A loop tyrosine, flanked by a helix and a set of strands, is the most distinctive residue of this site on the DUF3081 domain-containing protein from Kangiella. The binder is an antibody Fv. All structures and binding outcomes here are computed predictions, with no affinity measurements behind them.

Target sequence: MSTDIDIRQALRVFQIIVEQGERRGNRHYFKGIYATSGFDGYDVELTDEKVTLSIYFHSRFDLGYKNQLDKEAFLDRIAKIDALRKSKASE

Starting design: VH: QVQLVQSGAEVKKPGSSVKVSCKASGYDFTFYDISWVRQAPGQGLEYLGIIYQIIRNENYNEKFKGRVTITADKSTSTAYMELSSLRSEDTAVYYCARTPTFLLSEDEDMDVWGQGTMVTVSS VL: DVVMTQSPLSLPVTLGQPASISCRSSQSLVDSNGYTLLYWFQQRPGQSPRRLIYKVSNRDSGVPDRFSGSGSGTDFTLKISRVEAEDVGVYYCMQSLRGQRTFGQGTKLEIK

A model of the two together, with the target as the first chain:
Amino acid sequence: MSTDIDIRQALRVFQIIVEQGERRGNRHYFKGIYATSGFDGYDVELTDEKVTLSIYFHSRFDLGYKNQLDKEAFLDRIAKIDALRKSKASE
Amino acid sequence: QVQLVQSGAEVKKPGSSVKVSCKASGYDFTFYDISWVRQAPGQGLEYLGIIYQIIRNENYNEKFKGRVTITADKSTSTAYMELSSLRSEDTAVYYCARTPTFLLSEDEDMDVWGQGTMVTVSS
Amino acid sequence: DVVMTQSPLSLPVTLGQPASISCRSSQSLVDSNGYTLLYWFQQRPGQSPRRLIYKVSNRDSGVPDRFSGSGSGTDFTLKISRVEAEDVGVYYCMQSLRGQRTFGQGTKLEIK
Repeated sequence: MSTDIDIRQALRVFQIIVEQGERRGNRHYFKGIYATSGFDGYDVELTDEKVTLSIYFHSRFDLGYKNQLDKEAFLDRIAKIDALRKSKASE
Repeated sequence: QVQLVQSGAEVKKPGSSVKVSCKASGYDFTFYDISWVRQAPGQGLEYLGIIYQIIRNENYNEKFKGRVTITADKSTSTAYMELSSLRSEDTAVYYCARTPTFLLSEDEDMDVWGQGTMVTVSS
Repeated sequence: DVVMTQSPLSLPVTLGQPASISCRSSQSLVDSNGYTLLYWFQQRPGQSPRRLIYKVSNRDSGVPDRFSGSGSGTDFTLKISRVEAEDVGVYYCMQSLRGQRTFGQGTKLEIK
């Protein structure tokens, strides 16, 4: 059974990192997550350097991780960054 | 209610430029791209290009290379198409259409269209 | 360039009768993920185009079930099981393989 990934949330977080994060080489960094685009500019990558989420055409994705704890920590971090939008919006 | 509302009709002279706006409402602008299509009187549909909002990049029909520029302003949820060096054969209705981001696309390509903007090029 | 060829270009139909529109591509429309990137649009007189069908056979929300799409590879069909007066207009197929879009010439459906 594959685990559902909230692709919309991941894309929101990508935009937060690009807009609010610090540029580091060809990537942007924000609160533990790096964001970058693929070589041709048609895919998106988020990573905490232990777990890597790659998103391509048609909601296809790849999630690279070694163990369940790393995966869970990564997804929790994504959700926490996304929550910063909700706090700002409620103002 | 999802809407794309375009700027009004234009009459232009050959050699000039036109800039058509397309204001989006009723949805999250950042998850959709804006495509542009034209239709000359009595003719079929012709693709001009797209702006990919998430990756901040554009793709154009090679036929219009160097003459078409597509931009977007996220703060106003408005996309723009500018066509330069106008000729009489550029007389057409210009449409914007939203395209779900290819990164999420389960309902792909041009699902909602603007009302169209007539551009007439005459001397 | 992917060329899209529609047939017929003019389609007079009696109310209540079926209609069928053919669309052929100069190359396969199957992308690297296995999706077939073929779309159908309807343009009623004086209106903007409206998407009817995406990815060969999927009806958009609000599109009557009398419309159906089928096909594979390079050969595709739009069918209307029982033509109604509101179906008058021009129908276009479109491909979007590799991010480029090309349309068929259009098929004008009229009630005879």

Binder residues carry H: for the heavy chain or L: for the light chain, numbered sequentially along each; target residues have no prefix. Each candidate is made from and compared with the baseline, the best design so far. The starting design has no reliably modelled position on the target.

What does H:Leu104Trp, in CDR-H3, do to binding?

Result: It is predicted to impair binding. Neither version docks convincingly, so contacts cannot explain the difference.

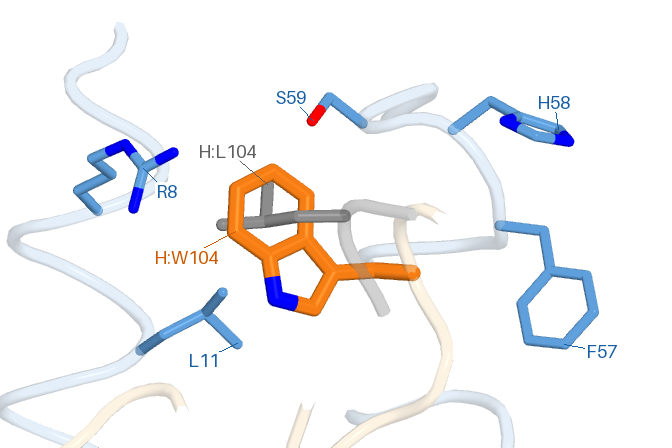
H:Leu104Trp near Arg8, Leu11 and Phe57, with the old side chain gray, the new one orange and target residues blue. In every panel, a dashed line is a polar contact in that particular model; a bond that most other predictions lack is treated as absent in the text.

How does H:Ile54Pro, in CDR-H2, fare?

Result: This candidate is predicted to bind more weakly. Proline restricts the backbone, but with both poses uncertain, the cause stays open.

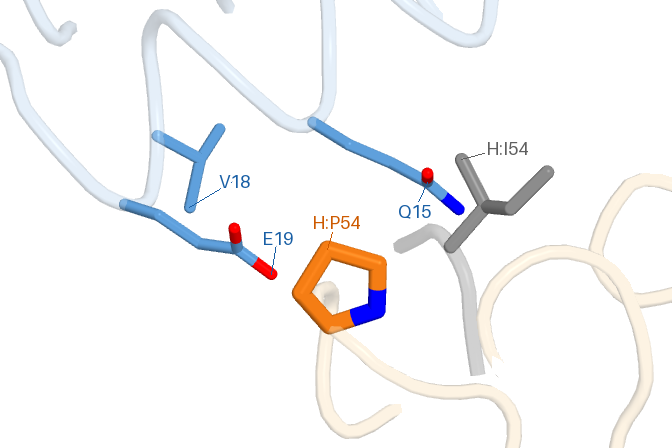
H:Ile54Pro with target Gln15, Val18 and Glu19.

What follows from H:Leu103Pro, in CDR-H3?

Result: Predicted binding is about the same, and the baseline stays. There is still no dependable pose to interpret.

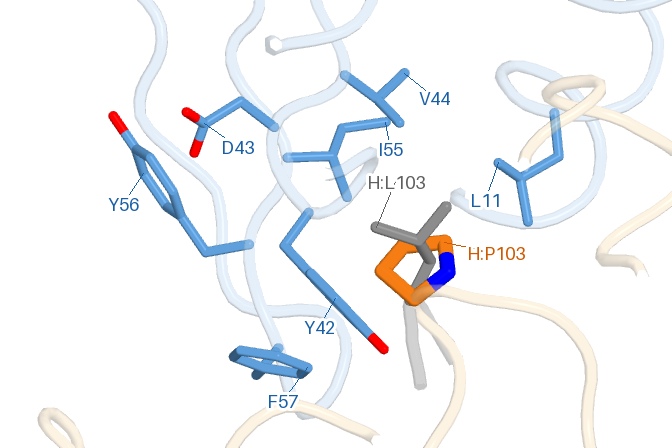
H:Leu103Pro with target Leu11, Tyr42 and Ile55.

What is the effect of H:Thr30Ser, in CDR-H1?

Result: It is predicted to improve binding and enters the baseline. The binder now has a credible pose, in which H:Ser30 just grazes Gln15 on the target helix. So faint a contact does not explain why losing a methyl group helps.

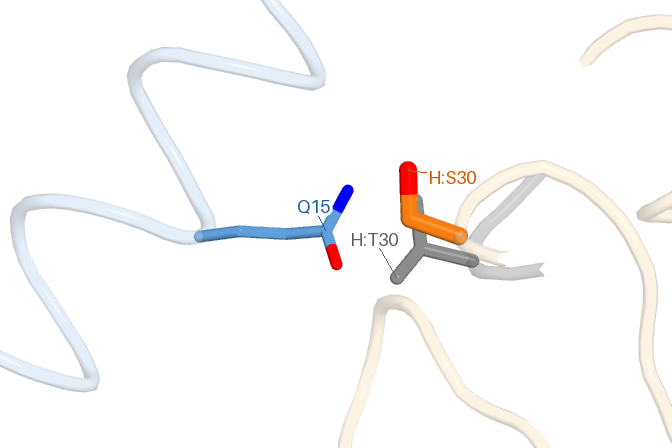
H:Thr30Ser beside target Gln15.

How does the neighboring replacement H:Phe31Tyr compare?

Result: Weaker binding is predicted. The phenylalanine rests against Arg8, Leu11 and Arg12 of the helix, whereas tyrosine leaves the pose uncertain. Its added hydroxyl may be hard to accommodate there.

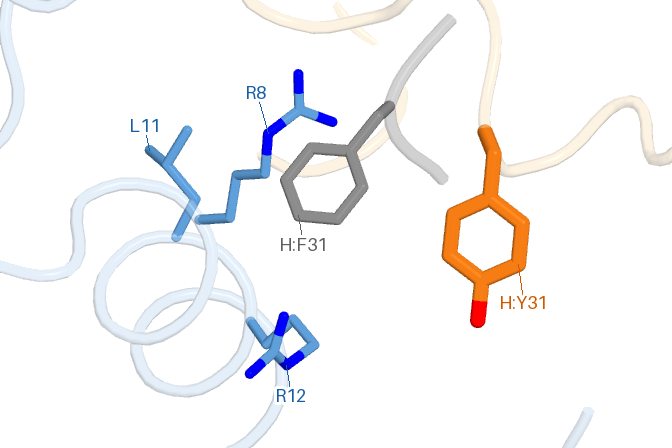
H:Phe31Tyr with target Arg8, Leu11 and Arg12.

What happens with H:Leu104Tyr?

Result: The candidate is predicted to bind far more weakly. The leucine nestles against Ile7, Arg8 and Leu11, and reliable docking disappears with tyrosine. Since tryptophan also fares poorly, this spot probably suits a compact aliphatic side chain better than a large ring.

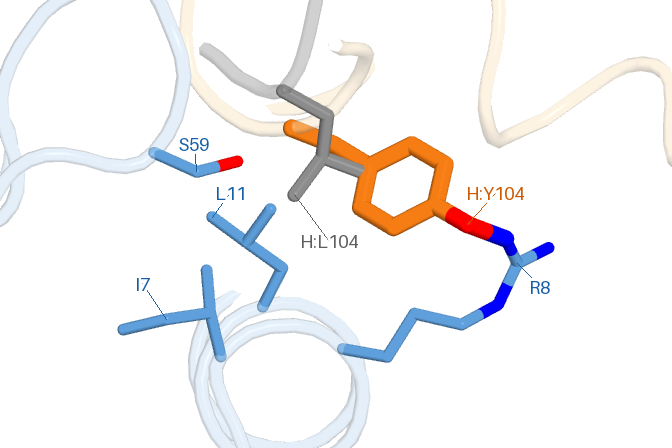
H:Leu104Tyr with target Ile7, Arg8 and Leu11.

What does H:Phe31Leu do?

Result: It leaves predicted binding essentially unchanged and is not kept. Leucine retains Arg8 and Leu11 but gives up Arg12. New links may compensate: a salt bridge from H:Asp28 to Arg12 and a hydrogen bond from the H:Ser30 backbone to Gln15.

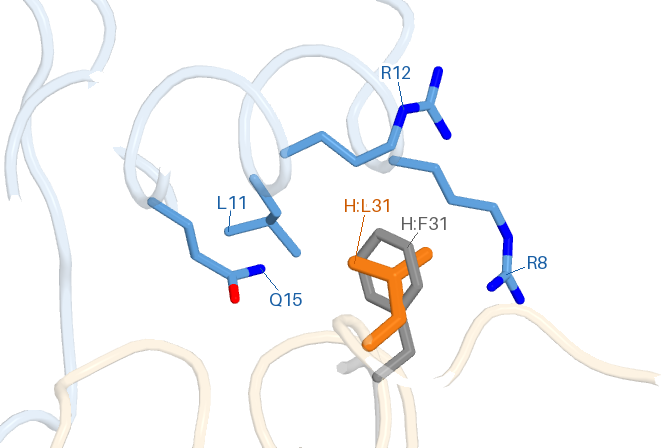
H:Phe31Leu with target Arg8, Leu11, Arg12 and Gln15.

How does binding respond to H:Ile54Ala?

Result: The replacement is predicted to impair binding severely. Isoleucine covers Leu11, Phe14 and Gln15, while the alanine candidate has no trustworthy pose. A methyl group is probably too small to cover this largely hydrophobic face of the helix.

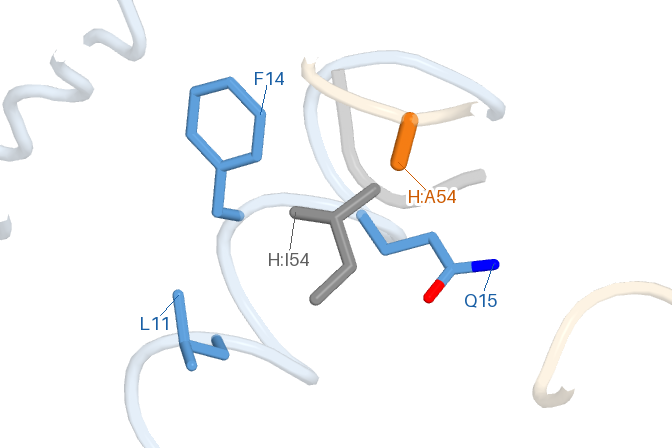
H:Ile54Ala with target Leu11, Phe14 and Gln15.

What comes of pairing H:Tyr52Ile in CDR-H2 with L:Gly99Lys in CDR-L3?

Result: This candidate is predicted to bind more tightly, and both replacements are carried forward. H:Ile52 keeps the old contact with Tyr42 and adds Gly41. L:Lys99 lies against Tyr42 and Phe57, where glycine has no lasting contact, plausibly because its long chain can reach the rings. The binder also shifts, with H:Phe102 leaving Phe57 and taking over Leu11 and Ile55 from H:Leu103. Neither replacement can be credited alone.

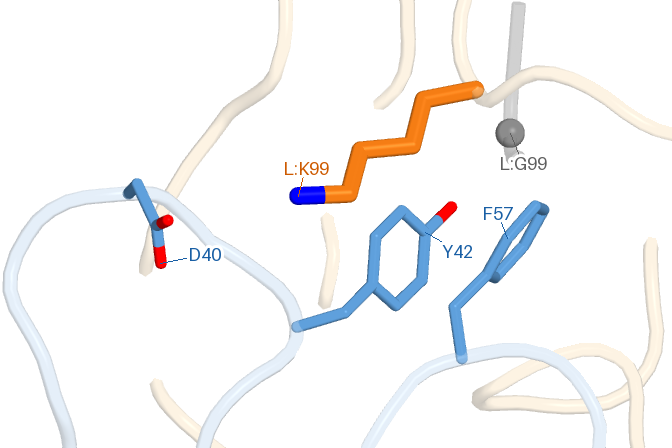
L:Gly99Lys with target Asp40, Tyr42 and Phe57.

How does H:Leu103Phe fare on this baseline?

Result: It is predicted to impair binding. Leucine contacts Phe57 and His58, with a backbone hydrogen bond to the latter. Phenylalanine instead settles among Leu11, Tyr42, Asp43, Val44, Ile55 and Tyr56, bonding backbone to backbone with Ser59. Meanwhile H:Ile52 loses Gly41 and Tyr42, and H:Phe102 trades Leu11 for Phe57, which may offset the gain.

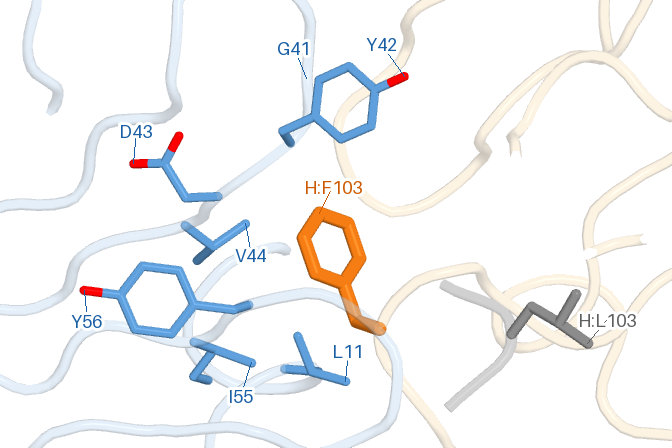
H:Leu103Phe among target Leu11, Tyr42, Val44 and Ile55.

What is the effect of L:Leu37Tyr, in CDR-L1?

Result: Tighter binding is predicted, making this the new baseline. Both side chains touch His58, though an aromatic ring may fit the imidazole better. Hydrogen bonds also appear from H:Ser105 to Ser59 and from L:Arg101 to Tyr42, so the benefit could be partly indirect.

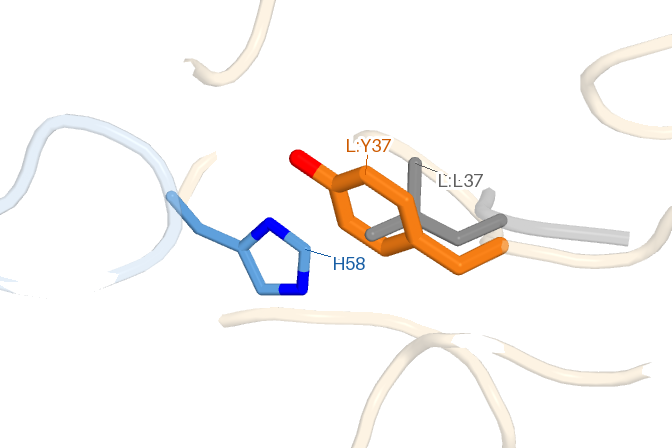
L:Leu37Tyr beside target His58.

What happens with H:Ile54Lys?

Result: The candidate is predicted to bind more weakly. Lysine stays against Gln15 and hydrogen-bonds to it, but lacks isoleucine's contact with Leu11. The salt bridge from H:Lys74 to Glu19 also goes, as does the hold of H:Phe102 on Tyr42 and Ile55. A polar bond seems a poor exchange for hydrophobic packing here.

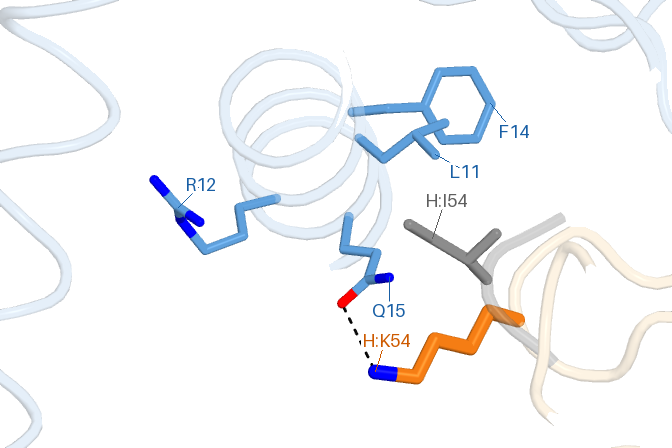
H:Ile54Lys with target Leu11, Phe14 and Gln15.

What do H:Asn57Lys in CDR-H2 and H:Phe102Val in CDR-H3 do together?

Result: They are predicted to impair binding. Lysine remains against Gly41 but lacks asparagine's hydrogen bond to the Gly38 backbone. Valine leaves the pocket that phenylalanine fills, formed by Leu11, Tyr42, Val44, Ile55 and Tyr56, for Phe57 and a backbone bond with His58. Either loss could be responsible.

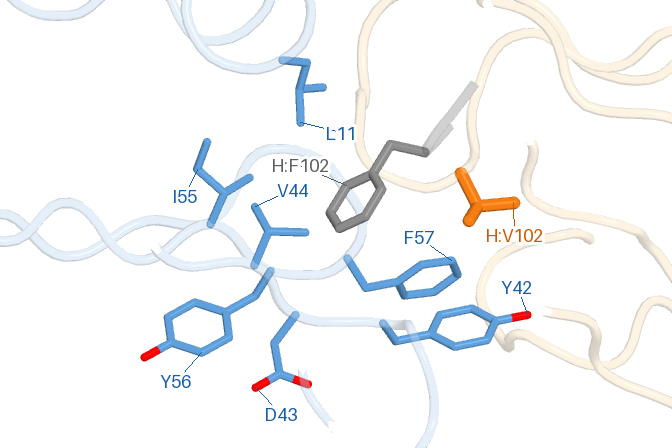
H:Phe102Val with target Leu11, Tyr42, Ile55 and Phe57.

How does H:Ile54Val combine with H:Phe102Val?

Result: Predicted binding is weaker. H:Val54 preserves the contacts with Leu11 and Gln15, but H:Val102 reaches only Tyr42 and Phe57, and H:Leu103 lets go of Phe57 and His58. The missing ring is a plausible cause, although its effect is not isolated.

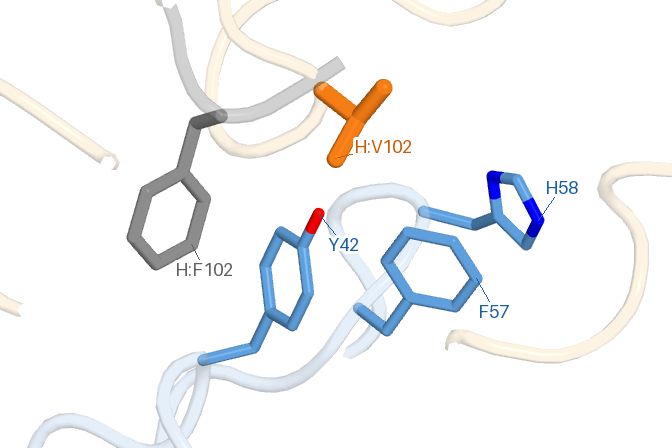
H:Phe102Val with target Tyr42, Phe57 and His58.

What follows from H:Ile52Val with H:Ile54Val?

Result: Little change in binding is predicted, so the baseline stands. H:Val52 still meets Gly41 and Tyr42, while H:Val54 keeps Leu11 and loses Gln15. Slightly shorter branched hydrophobic side chains appear adequate here.

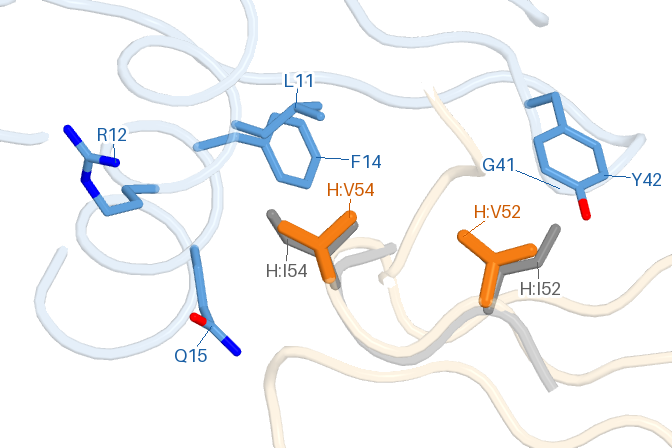
H:Ile52Val and H:Ile54Val with target Leu11, Gln15, Gly41 and Tyr42.

How do H:Ile52Arg and H:Phe102Pro fare as a pair?

Result: The candidate is predicted to bind much more weakly. Arginine hydrogen-bonds to Tyr42 but loses Gly41. Proline touches Tyr42 and Phe57 and forms a backbone bond with His58, abandoning most of the pocket. The binder shifts, and H:Asn57 loses its bond to Gly38. The added charge, the constrained backbone or the missing aromatic ring could each contribute.

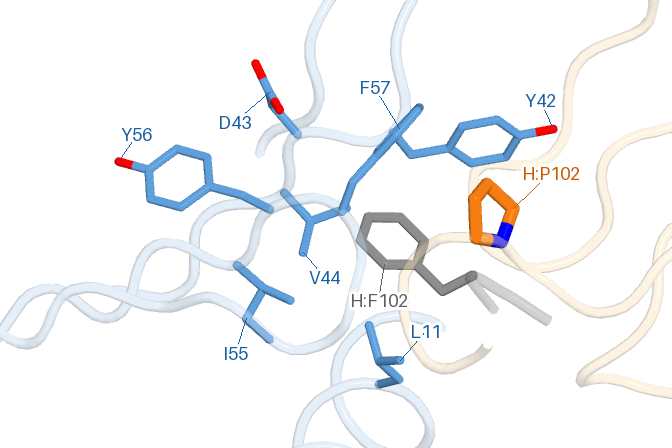
H:Phe102Pro with target Leu11, Tyr42, Val44 and Phe57.

What does H:Leu103Phe do on the baseline that includes L:Tyr37?

Result: It is predicted to improve binding and is kept. Where leucine lies on Phe57 and His58, phenylalanine enters the pocket of Leu11, Tyr42, Asp43, Val44, Ile55 and Tyr56, its backbone hydrogen-bonding with Ser59. H:Phe31 gains Leu11 and H:Ile54 gains Phe14, though H:Ile52 loses Gly41. Only L:Tyr37 separates this candidate from the earlier, unfavorable H:Leu103Phe. The ring's contacts are alike in both, so its value apparently depends on the surrounding interface.

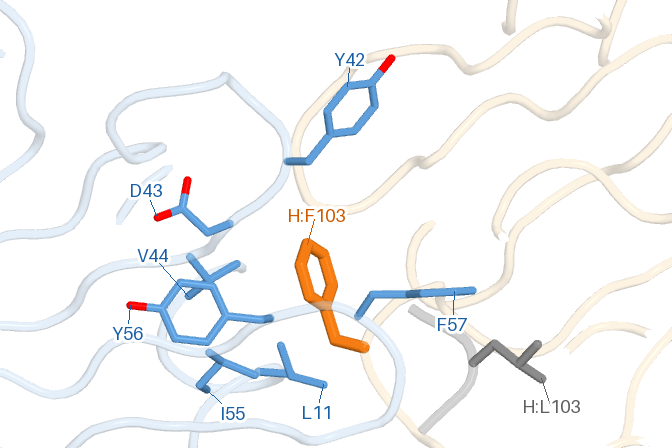
H:Leu103Phe among target Leu11, Tyr42, Val44, Ile55 and Tyr56.

What is the effect of L:Leu97Ile, in CDR-L3?

Result: Predicted binding holds about level, and leucine stays. Its backbone hydrogen bond to His58 gives way to glancing contact with Phe57 and His58. The contacts do not show why this costs so little.

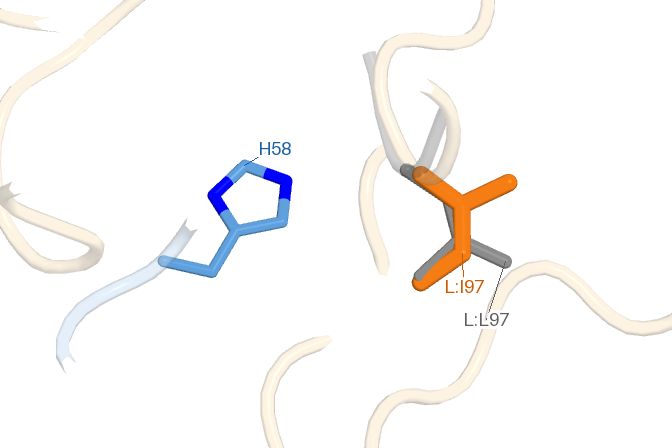
L:Leu97Ile beside target His58.

The best design overall carries H:Thr30Ser, H:Tyr52Ile, H:Leu103Phe, L:Leu37Tyr and L:Gly99Lys. It is predicted to bind far more tightly than the starting design, and its interface is modelled with confidence.

Final design: VH: QVQLVQSGAEVKKPGSSVKVSCKASGYDFSFYDISWVRQAPGQGLEYLGIIIQIIRNENYNEKFKGRVTITADKSTSTAYMELSSLRSEDTAVYYCARTPTFFLSEDEDMDVWGQGTMVTVSS VL: DVVMTQSPLSLPVTLGQPASISCRSSQSLVDSNGYTYLYWFQQRPGQSPRRLIYKVSNRDSGVPDRFSGSGSGTDFTLKISRVEAEDVGVYYCMQSLRKQRTFGQGTKLEIK

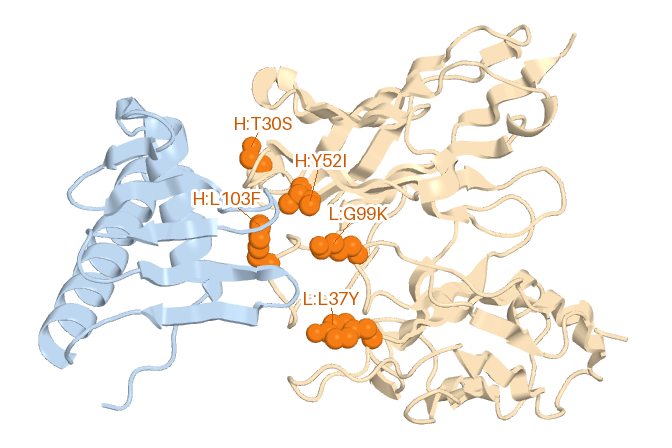
The final complex, with the target pale blue, the binder pale orange and side chains that differ from the start as orange spheres.

For this target, the predictions favor an aromatic CDR-H3 tip: H:Phe103 in the pocket between Leu11, Tyr42 and Ile55, with H:Phe102 on Tyr42 and Phe57. Their backbones pair with Ser59 and His58, respectively. H:Phe103 is favored only once L:Tyr37 lies against His58.

Along the helix, they favor hydrophobic side chains around Leu11: H:Leu104, phenylalanine or leucine at H:31, and isoleucine or possibly valine at H:54. Serine is preferred to threonine at H:30, and H:Ile52 and L:Lys99, beside Tyr42 and Phe57, are favored as a pair. Modelled salt bridges from H:Asp107 to Arg8 and H:Lys74 to Glu19 border this core, though neither is tested directly.

The predictions argue against large aromatics at H:104, tyrosine at H:31, and alanine, proline or lysine at H:54. They also disfavor every pair of replacements tried that removes H:Phe102.